# A nanobody against a Spirosoma BON domain

## The starting complex

Our target is a BON domain-containing protein from Spirosoma: MNSIPDEEQLKKNVEDRIREAILAIEPDAQVTVSVDMRTGKVVVEGADDDLVNRAIDSIPSSDSSDE

We start from this nanobody: EVQLVESGGGLVQPGGSLRLSCAASGRTSSIKVMAWFRQAPGQEREFVAGINLSLGIILYADSVRGRFTNSRDNSKNTLYLQMNSLRAEDTAVYYCAAARRAYGGPMTDPDYYDYWGQGTLVTVSS

Folding the sequences together gives this model.
Amino acid sequence: MNSIPDEEQLKKNVEDRIREAILAIEPDAQVTVSVDMRTGKVVVEGADDDLVNRAIDSIPSSDSSDE
Amino acid sequence: EVQLVESGGGLVQPGGSLRLSCAASGRTSSIKVMAWFRQAPGQEREFVAGINLSLGIILYADSVRGRFTNSRDNSKNTLYLQMNSLRAEDTAVYYCAAARRAYGGPMTDPDYYDYWGQGTLVTVSS
Repeated sequence: MNSIPDEEQLKKNVEDRIREAILAIEPDAQVTVSVDMRTGKVVVEGADDDLVNRAIDSIPSSDSSDE
Repeated sequence: EVQLVESGGGLVQPGGSLRLSCAASGRTSSIKVMAWFRQAPGQEREFVAGINLSLGIILYADSVRGRFTNSRDNSKNTLYLQMNSLRAEDTAVYYCAAARRAYGGPMTDPDYYDYWGQGTLVTVSS
């Protein structure tokens, strides 16, 4: 069992969540999501800004991150 | 239109603690990212800590990781920065910043942010 969080796994979890949210709106989308964990930069290829914003707005609240 | 007001700065001895507050008002539902920056005398503004509220990404500068903690009071639209184990090099004016974009730019870049507070001075001195 890993006792230290793997930054790469956290990165993948965020990327997958965004990608899945996009596909929930537009199932035929061909998207690539990249998160740079050093800067918090999120880049989405293959979807326009409107689709990405609607997808991100559909993701449940981040209240659990307020520690 | 969003307004940010920082408070909680002051004079503290090394090893001490302070909690900064940033109260947001106006069109706060448009805010997707909030962050703290600081500017020491003779230096450029630097990223301290931030939260992407839409995606749950929490980021700290390496210089403060383990000593500073961001938290948020959802009922008050207020971002907090708890600063522990303060050092002389933490002396700076601390600025709260907010962005309407949830993606597409680095949280560590001041140009990412649309709104800025006026700053609160933190002095760490023996």

Numbering is sequential along each chain, with no antibody scheme. Every structure and outcome here is a computational prediction, not an assay result.

In CDR2, Leu55 and Ile57 cover the target's helical Val14, Ile18 and Ile56, while Leu59 rests against its Arg38–Thr39 loop. In CDR3, Tyr103 sits among target Val42, Asp49, Val52 and Ile56, and Gly104 and Met107 pair backbones with target Val42 and Thr39. CDR1's Lys32 forms a salt bridge with target Asp57. This is our first working design.

## CDR2's edge and CDR3's backbone

Following Ser54→Asp + Gly105→Thr, the binder is predicted to bind far less tightly. Asp54 gains a backbone hydrogen bond to target Arg17, but Thr105 only grazes target Lys41, where glycine also brushed Gly40 and Val42. A branched side chain may fit poorly against this strand.

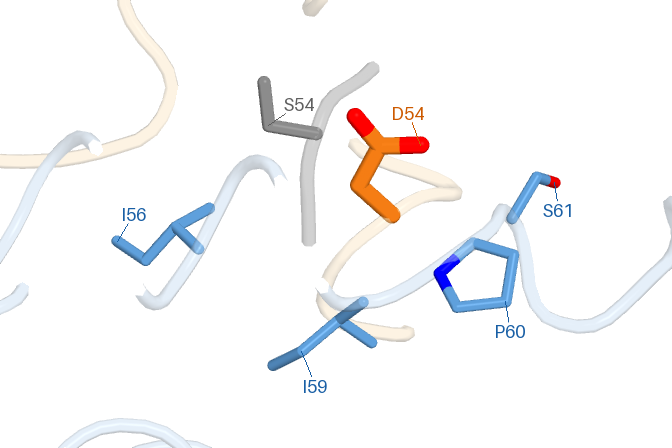
Ser54→Asp near target Ile56, Ile59 and Ser61, with the old side chain gray, the new orange and target residues blue. In every panel, a dashed line is a polar contact in that particular model; only those that persist from model to model count as bonds in the text.

For predicted binding, Ser54→Thr + Gly105→Asn + Met107→Asp is very harmful. The model cannot place this binder reliably. Glycine's flexibility and methionine's nonpolar contact with target Gly40 are both plausible losses.

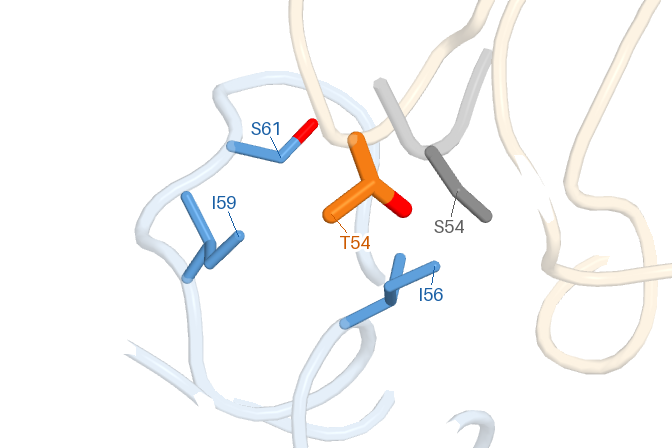
Ser54→Thr near target Ile56, Ile59 and Ser61.

Now the binder is altered by Ser54→Val + Tyr103→Phe + Gly104→Trp. Its predicted grip loosens sharply, and no dependable arrangement emerges. Phenylalanine lacks the hydroxyl that can bond to target Asp49, and tryptophan may crowd the backbone pairing with Val42.

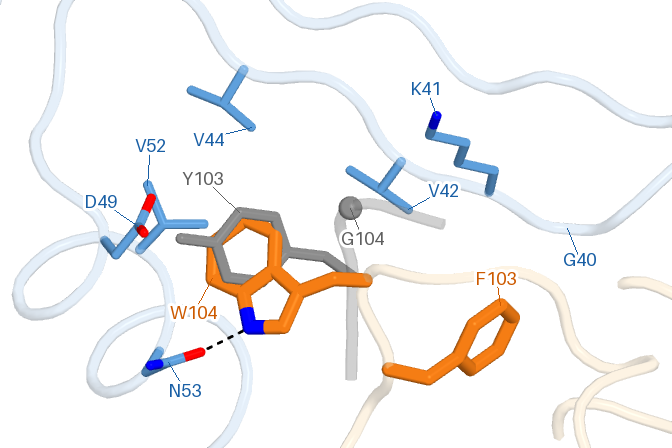
Tyr103→Phe + Gly104→Trp by target Val42, Asp49 and Val52.

Upon Gly104→Ile + Pro106→Glu, the complex is expected to form less readily. Glu106 keeps proline's contacts with target Thr39 and Lys41, but position 104 loses its bond to target Val42, and binder Thr108 leaves Thr39. Again, bulk at 104 may disturb the pairing.

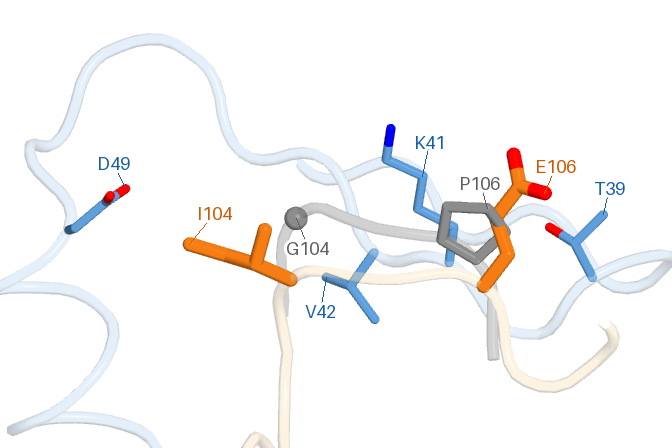
Gly104→Ile + Pro106→Glu by target Thr39, Lys41 and Val42.

## The target's loop and helix–strand groove

Next comes Ser54→Tyr + Leu59→Thr. The computed verdict: an impaired binder. Tyr54 lies against target Ile59 and Ser61, and Thr59 keeps leucine's partners while hydrogen-bonding to target Met37's backbone. These added contacts do not explain the decline.

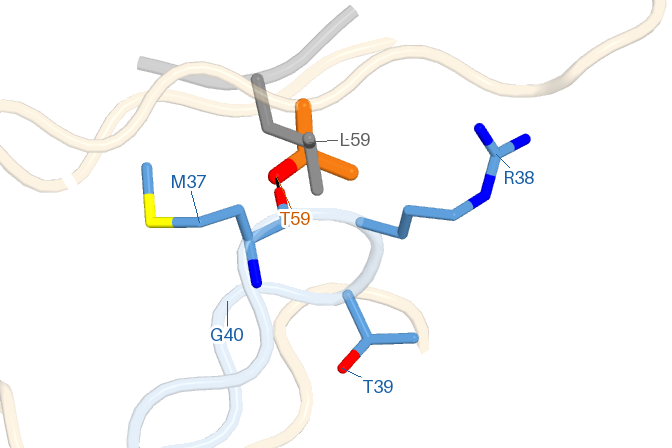
Leu59→Thr by target Met37, Arg38 and Thr39.

Leu59→Tyr + Ala102→Leu is likely a major setback, with the binder's placement left uncertain. Both substitutions enlarge side chains already in contact, Leu59 with the target's loop and Ala102 with its Ile56, so either could cause crowding.

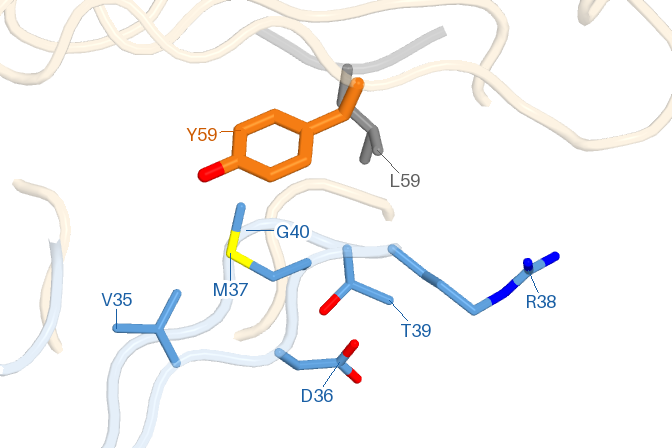
Leu59→Tyr beside the target's Val35–Gly40 stretch.

With Leu53→Trp + Met107→Glu, we expect weaker binding. CDR2's Trp53 remains peripheral, skimming target Ser61 and Ser62. Glu107 preserves methionine's contacts, though binder Leu59 leaves target Arg38. A charge against target Gly40 may be costly to strip of water.

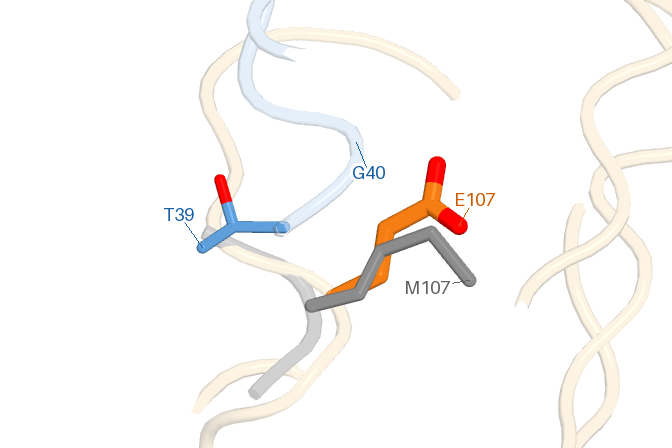
Met107→Glu by target Thr39 and Gly40.

For predicted binding, Ser54→Ala + Tyr103→Trp + Pro106→Tyr is beneficial, and this becomes the working design. Trp103 keeps tyrosine's packing partners, reaches target Val44, and hydrogen-bonds to Asn53 instead of Asp49. Tyr106 adds a hydrogen bond to target Lys41, binder Arg101 pairs with target Asp49, and Ala54 stays peripheral. The larger rings plausibly cover the groove and strand better, though no substitution is isolated.

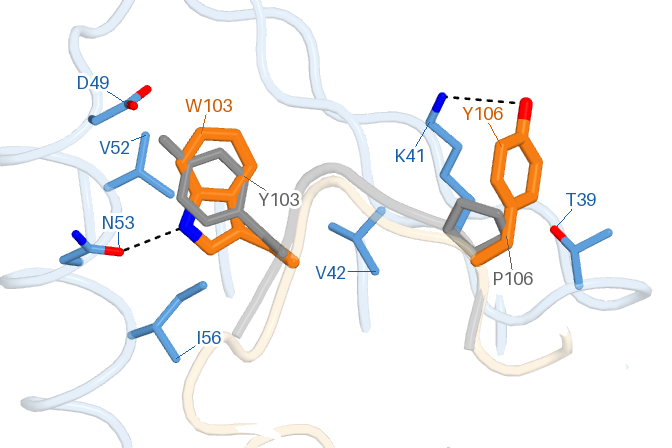
Tyr103→Trp + Pro106→Tyr among target Lys41, Val42, Asp49, Asn53 and Ile56.

## The hydrophobic face under CDR2

We alter the binder by Leu55→Gln + Gly56→Leu. Its modelled grip is greatly loosened, and its position is unresolved. Glutamine brings a polar amide where leucine met target Ile18 and Ile56, while Leu56 adds bulk where glycine just brushed target Leu10.

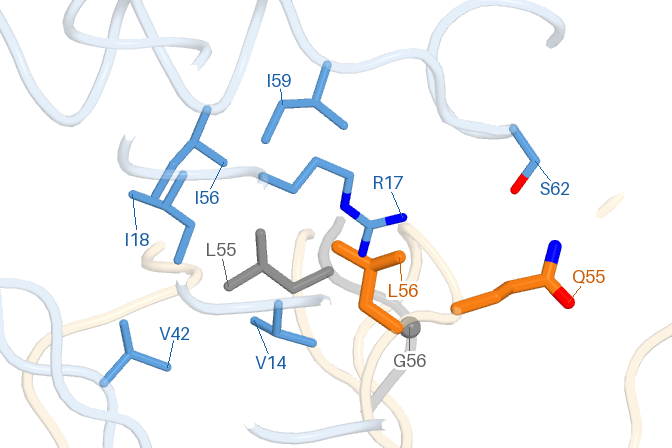
Leu55→Gln + Gly56→Leu, laid onto the earlier design's pose, near target Val14, Ile18 and Ile56.

Upon Ala54→Thr + Ile57→Leu + Trp103→Tyr, the complex is predicted to form about as readily, so the working design stays. Thr54 meets target Ile59, and Leu57 extends from target Val14 to Val35, Met37 and Gly40. Tyr103 regains the bond to target Asp49 but gives up Val44 and Asn53, and binder Gly104 loses its pairing. Gains and losses may cancel.

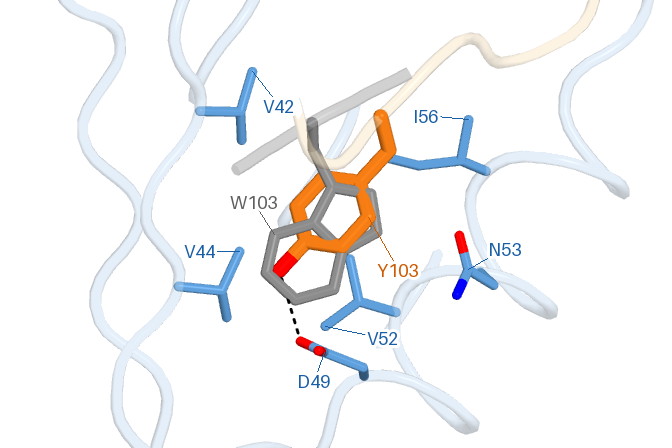
Trp103→Tyr among target Val42, Val44, Asp49 and Asn53.

Consider Ile57→Leu + Leu59→Ile. The computed verdict: an improved binder, which we carry forward. Leu57 shifts from target Val14 to Val35, Met37 and Gly40, and Ile59 moves from target Arg38 and Thr39 to Met37 and Gly40. Moving the branch points seems to suit this nonpolar patch. Framework Arg65 gains a salt bridge with target Glu7 and Gly104's backbone bonds to target Lys41, while the binder's Lys32 and Arg101 bridges disappear.

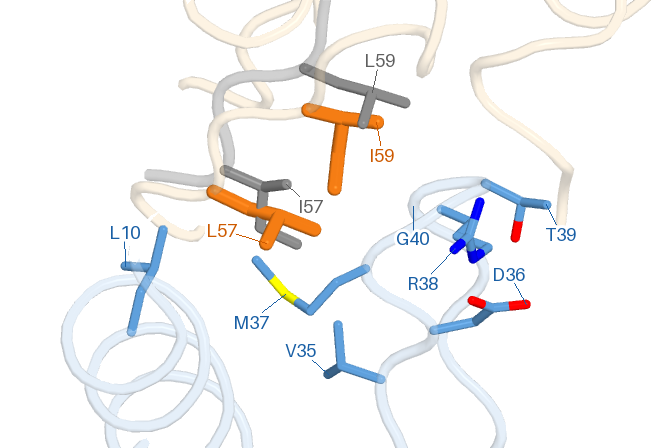
Ile57→Leu + Leu59→Ile by target Val35, Met37 and Gly40.

Ile59→Arg + Tyr106→Phe is likely a large step back. Arg59 bonds to target Glu7 and Met37's backbone but leaves Gly40, and binder Arg65 loses Glu7, so one bridge may merely replace another. Phe106 keeps tyrosine's packing, while binder Gly104 loses its bond to target Lys41.

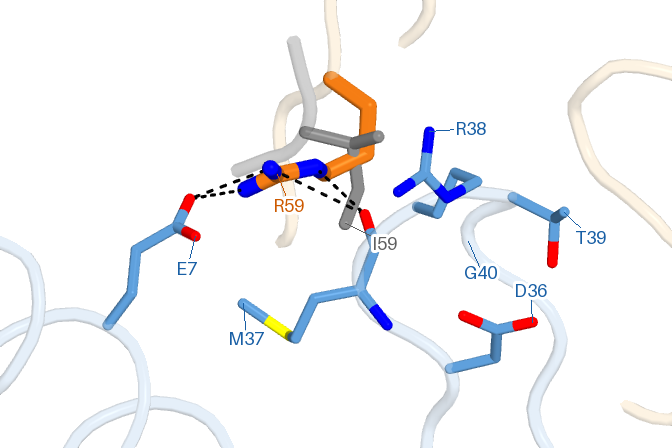
Ile59→Arg near target Glu7, Met37 and Gly40.

Following Leu55→Ile + Arg100→Lys, the binder is predicted to bind more tightly, giving a new working design. Ile55 still covers target Val14, Ile18 and Ile56, without the backbone bond to Arg17, and binder Ile59 gains target Thr39. CDR3's position 100 makes no lasting contact either way. A better fit at 55 is plausible, but the contacts leave the cause open.

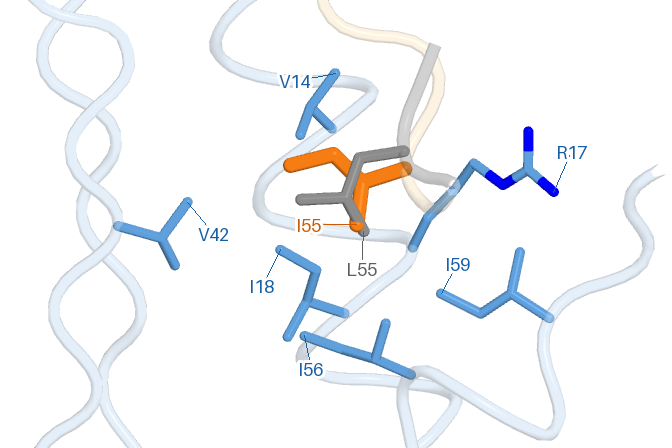
Leu55→Ile among target Val14, Arg17, Ile18 and Ile56.

## CDR1 and the turns of the binding loops

For modelled binding, Thr28→Tyr + Ile59→Tyr + Ala102→Leu is severely harmful, and no trustworthy placement results. CDR1's Thr28 had no stable partner. Tyr59 and Leu102 appear together again, strengthening the suspicion of crowding at the target's loop or its Ile56.

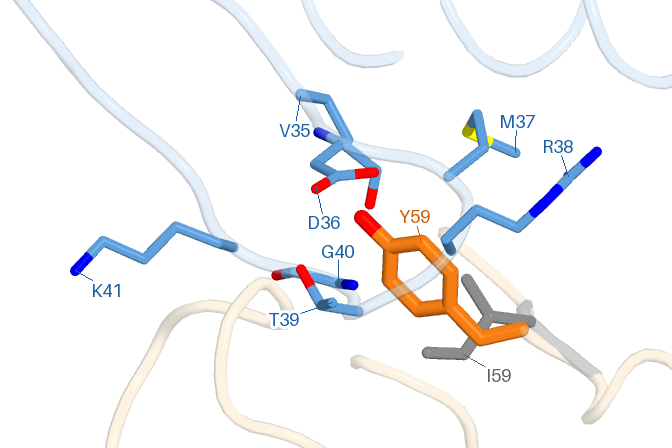
Ile59→Tyr, laid onto the earlier design's pose, near target Met37, Thr39 and Gly40.

The binder is next altered by Ser29→Thr + Leu53→Ala. Its predicted grip is essentially unchanged, and we keep the working design. Both positions lose only glancing contacts with the target's polar Ser61–Asp66 tail, which probably contribute little.

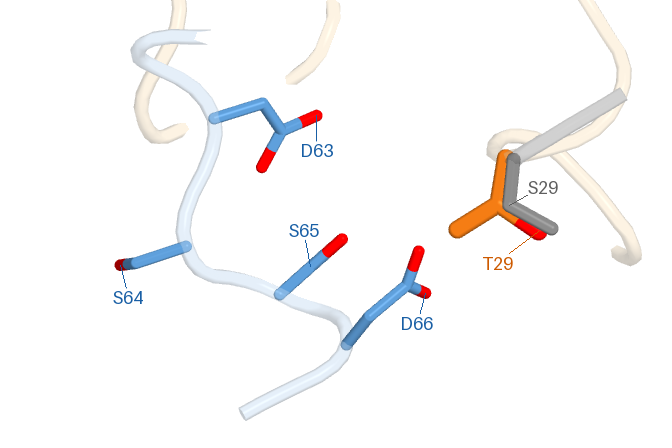
Ser29→Thr near the target's Asp63–Asp66 stretch.

Upon Thr28→Ala + Gly105→Pro, the complex is expected to form far less readily. Position 28 stays out of contact, and Pro105 skims target Gly40 and Lys41 as glycine did. However, binder Ile55 loses target Ile56, and binder Ile59 loses target Thr39. Proline's constrained backbone may shift how the loops sit.

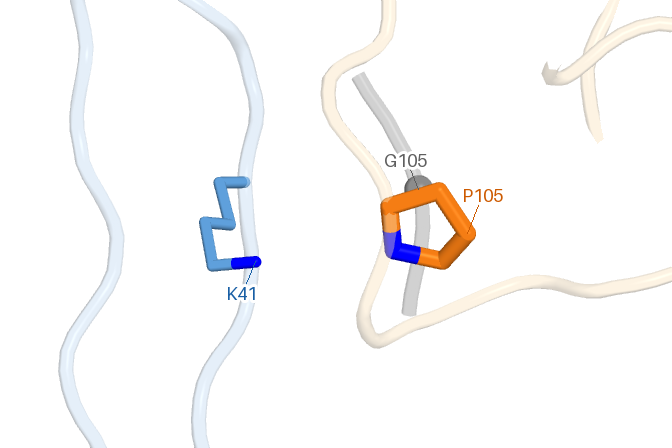
Gly105→Pro beside target Lys41.

Take Ser29→Ala + Ile31→Leu + Met107→Gln. The computed verdict: a weaker binder. Neither new CDR1 residue engages the target, and Gln107 retains methionine's contacts with target Thr39 and Gly40. The contacts explain little, though 107 has again become more polar.

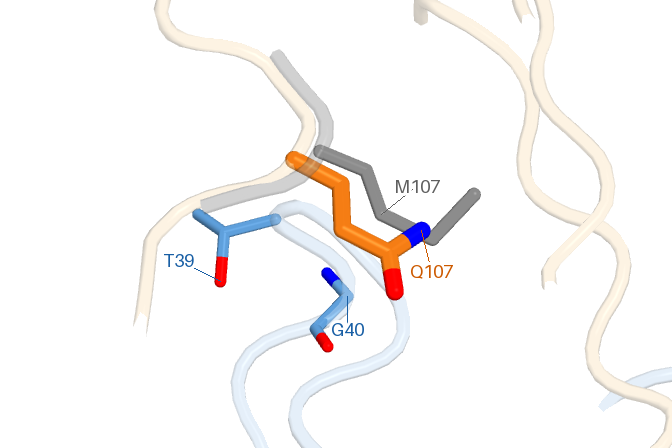
Met107→Gln by target Thr39 and Gly40.

Gly56→Ala + Leu57→Pro is likely a serious setback. Ala56 loses glycine's light touch on target Leu10 and Val14. Pro57 keeps target Met37 but abandons Val14, Val35 and Gly40, probably because its short ring cannot span the patch.

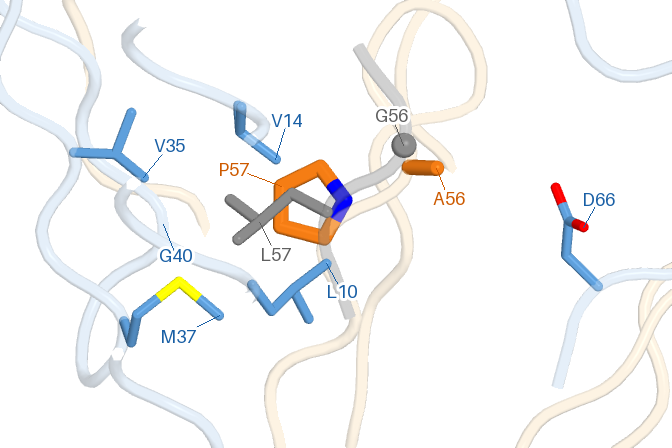
Gly56→Ala + Leu57→Pro near target Leu10, Val14, Val35 and Met37.

## What this target wants

The best design overall combines Ser54→Ala + Leu55→Ile + Ile57→Leu + Leu59→Ile + Arg100→Lys + Tyr103→Trp + Pro106→Tyr. It is predicted to bind far better than the start, with a confidently modelled interface.

Its sequence is: EVQLVESGGGLVQPGGSLRLSCAASGRTSSIKVMAWFRQAPGQEREFVAGINLAIGLIIYADSVRGRFTNSRDNSKNTLYLQMNSLRAEDTAVYYCAAAKRAWGGYMTDPDYYDYWGQGTLVTVSS

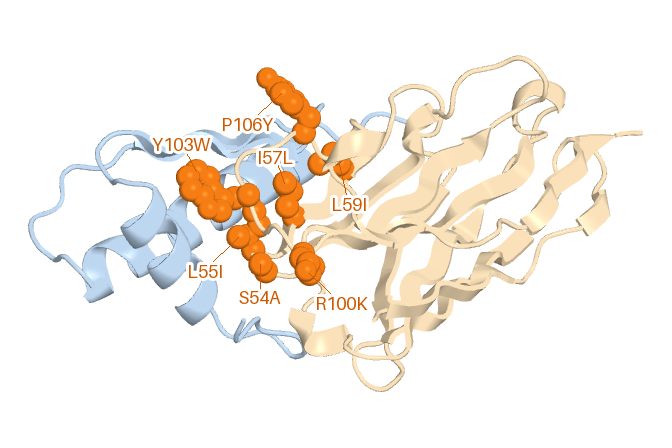
The whole final complex, target pale blue and binder pale orange, with side chains that differ from the start as orange spheres.

The predictions favor branched aliphatic side chains at binder positions 55, 57 and 59, covering target Val14, Ile18, Ile56, Val35 and Met37. They favor a large, hydrogen-bonding aromatic at 103, between the target's Val42 strand and Asp49–Ile56 helix, with Tyr106 over target Thr39 and Lys41 and Met107 against Gly40. Around this core, framework Asp62, Arg65 and Arg72 form salt bridges with target Arg38, Glu7 and Asp63, respectively.

The predictions also favor keeping the binder's glycines at 56, 104 and 105. Every design replacing one fares worse, as does every design with a polar residue at 107, or with threonine, arginine or tyrosine at 59. Because these substitutions always come with others, they are patterns to avoid rather than isolated causes. Throughout, close nonpolar fit and an undisturbed backbone appear to matter more than an extra polar bond.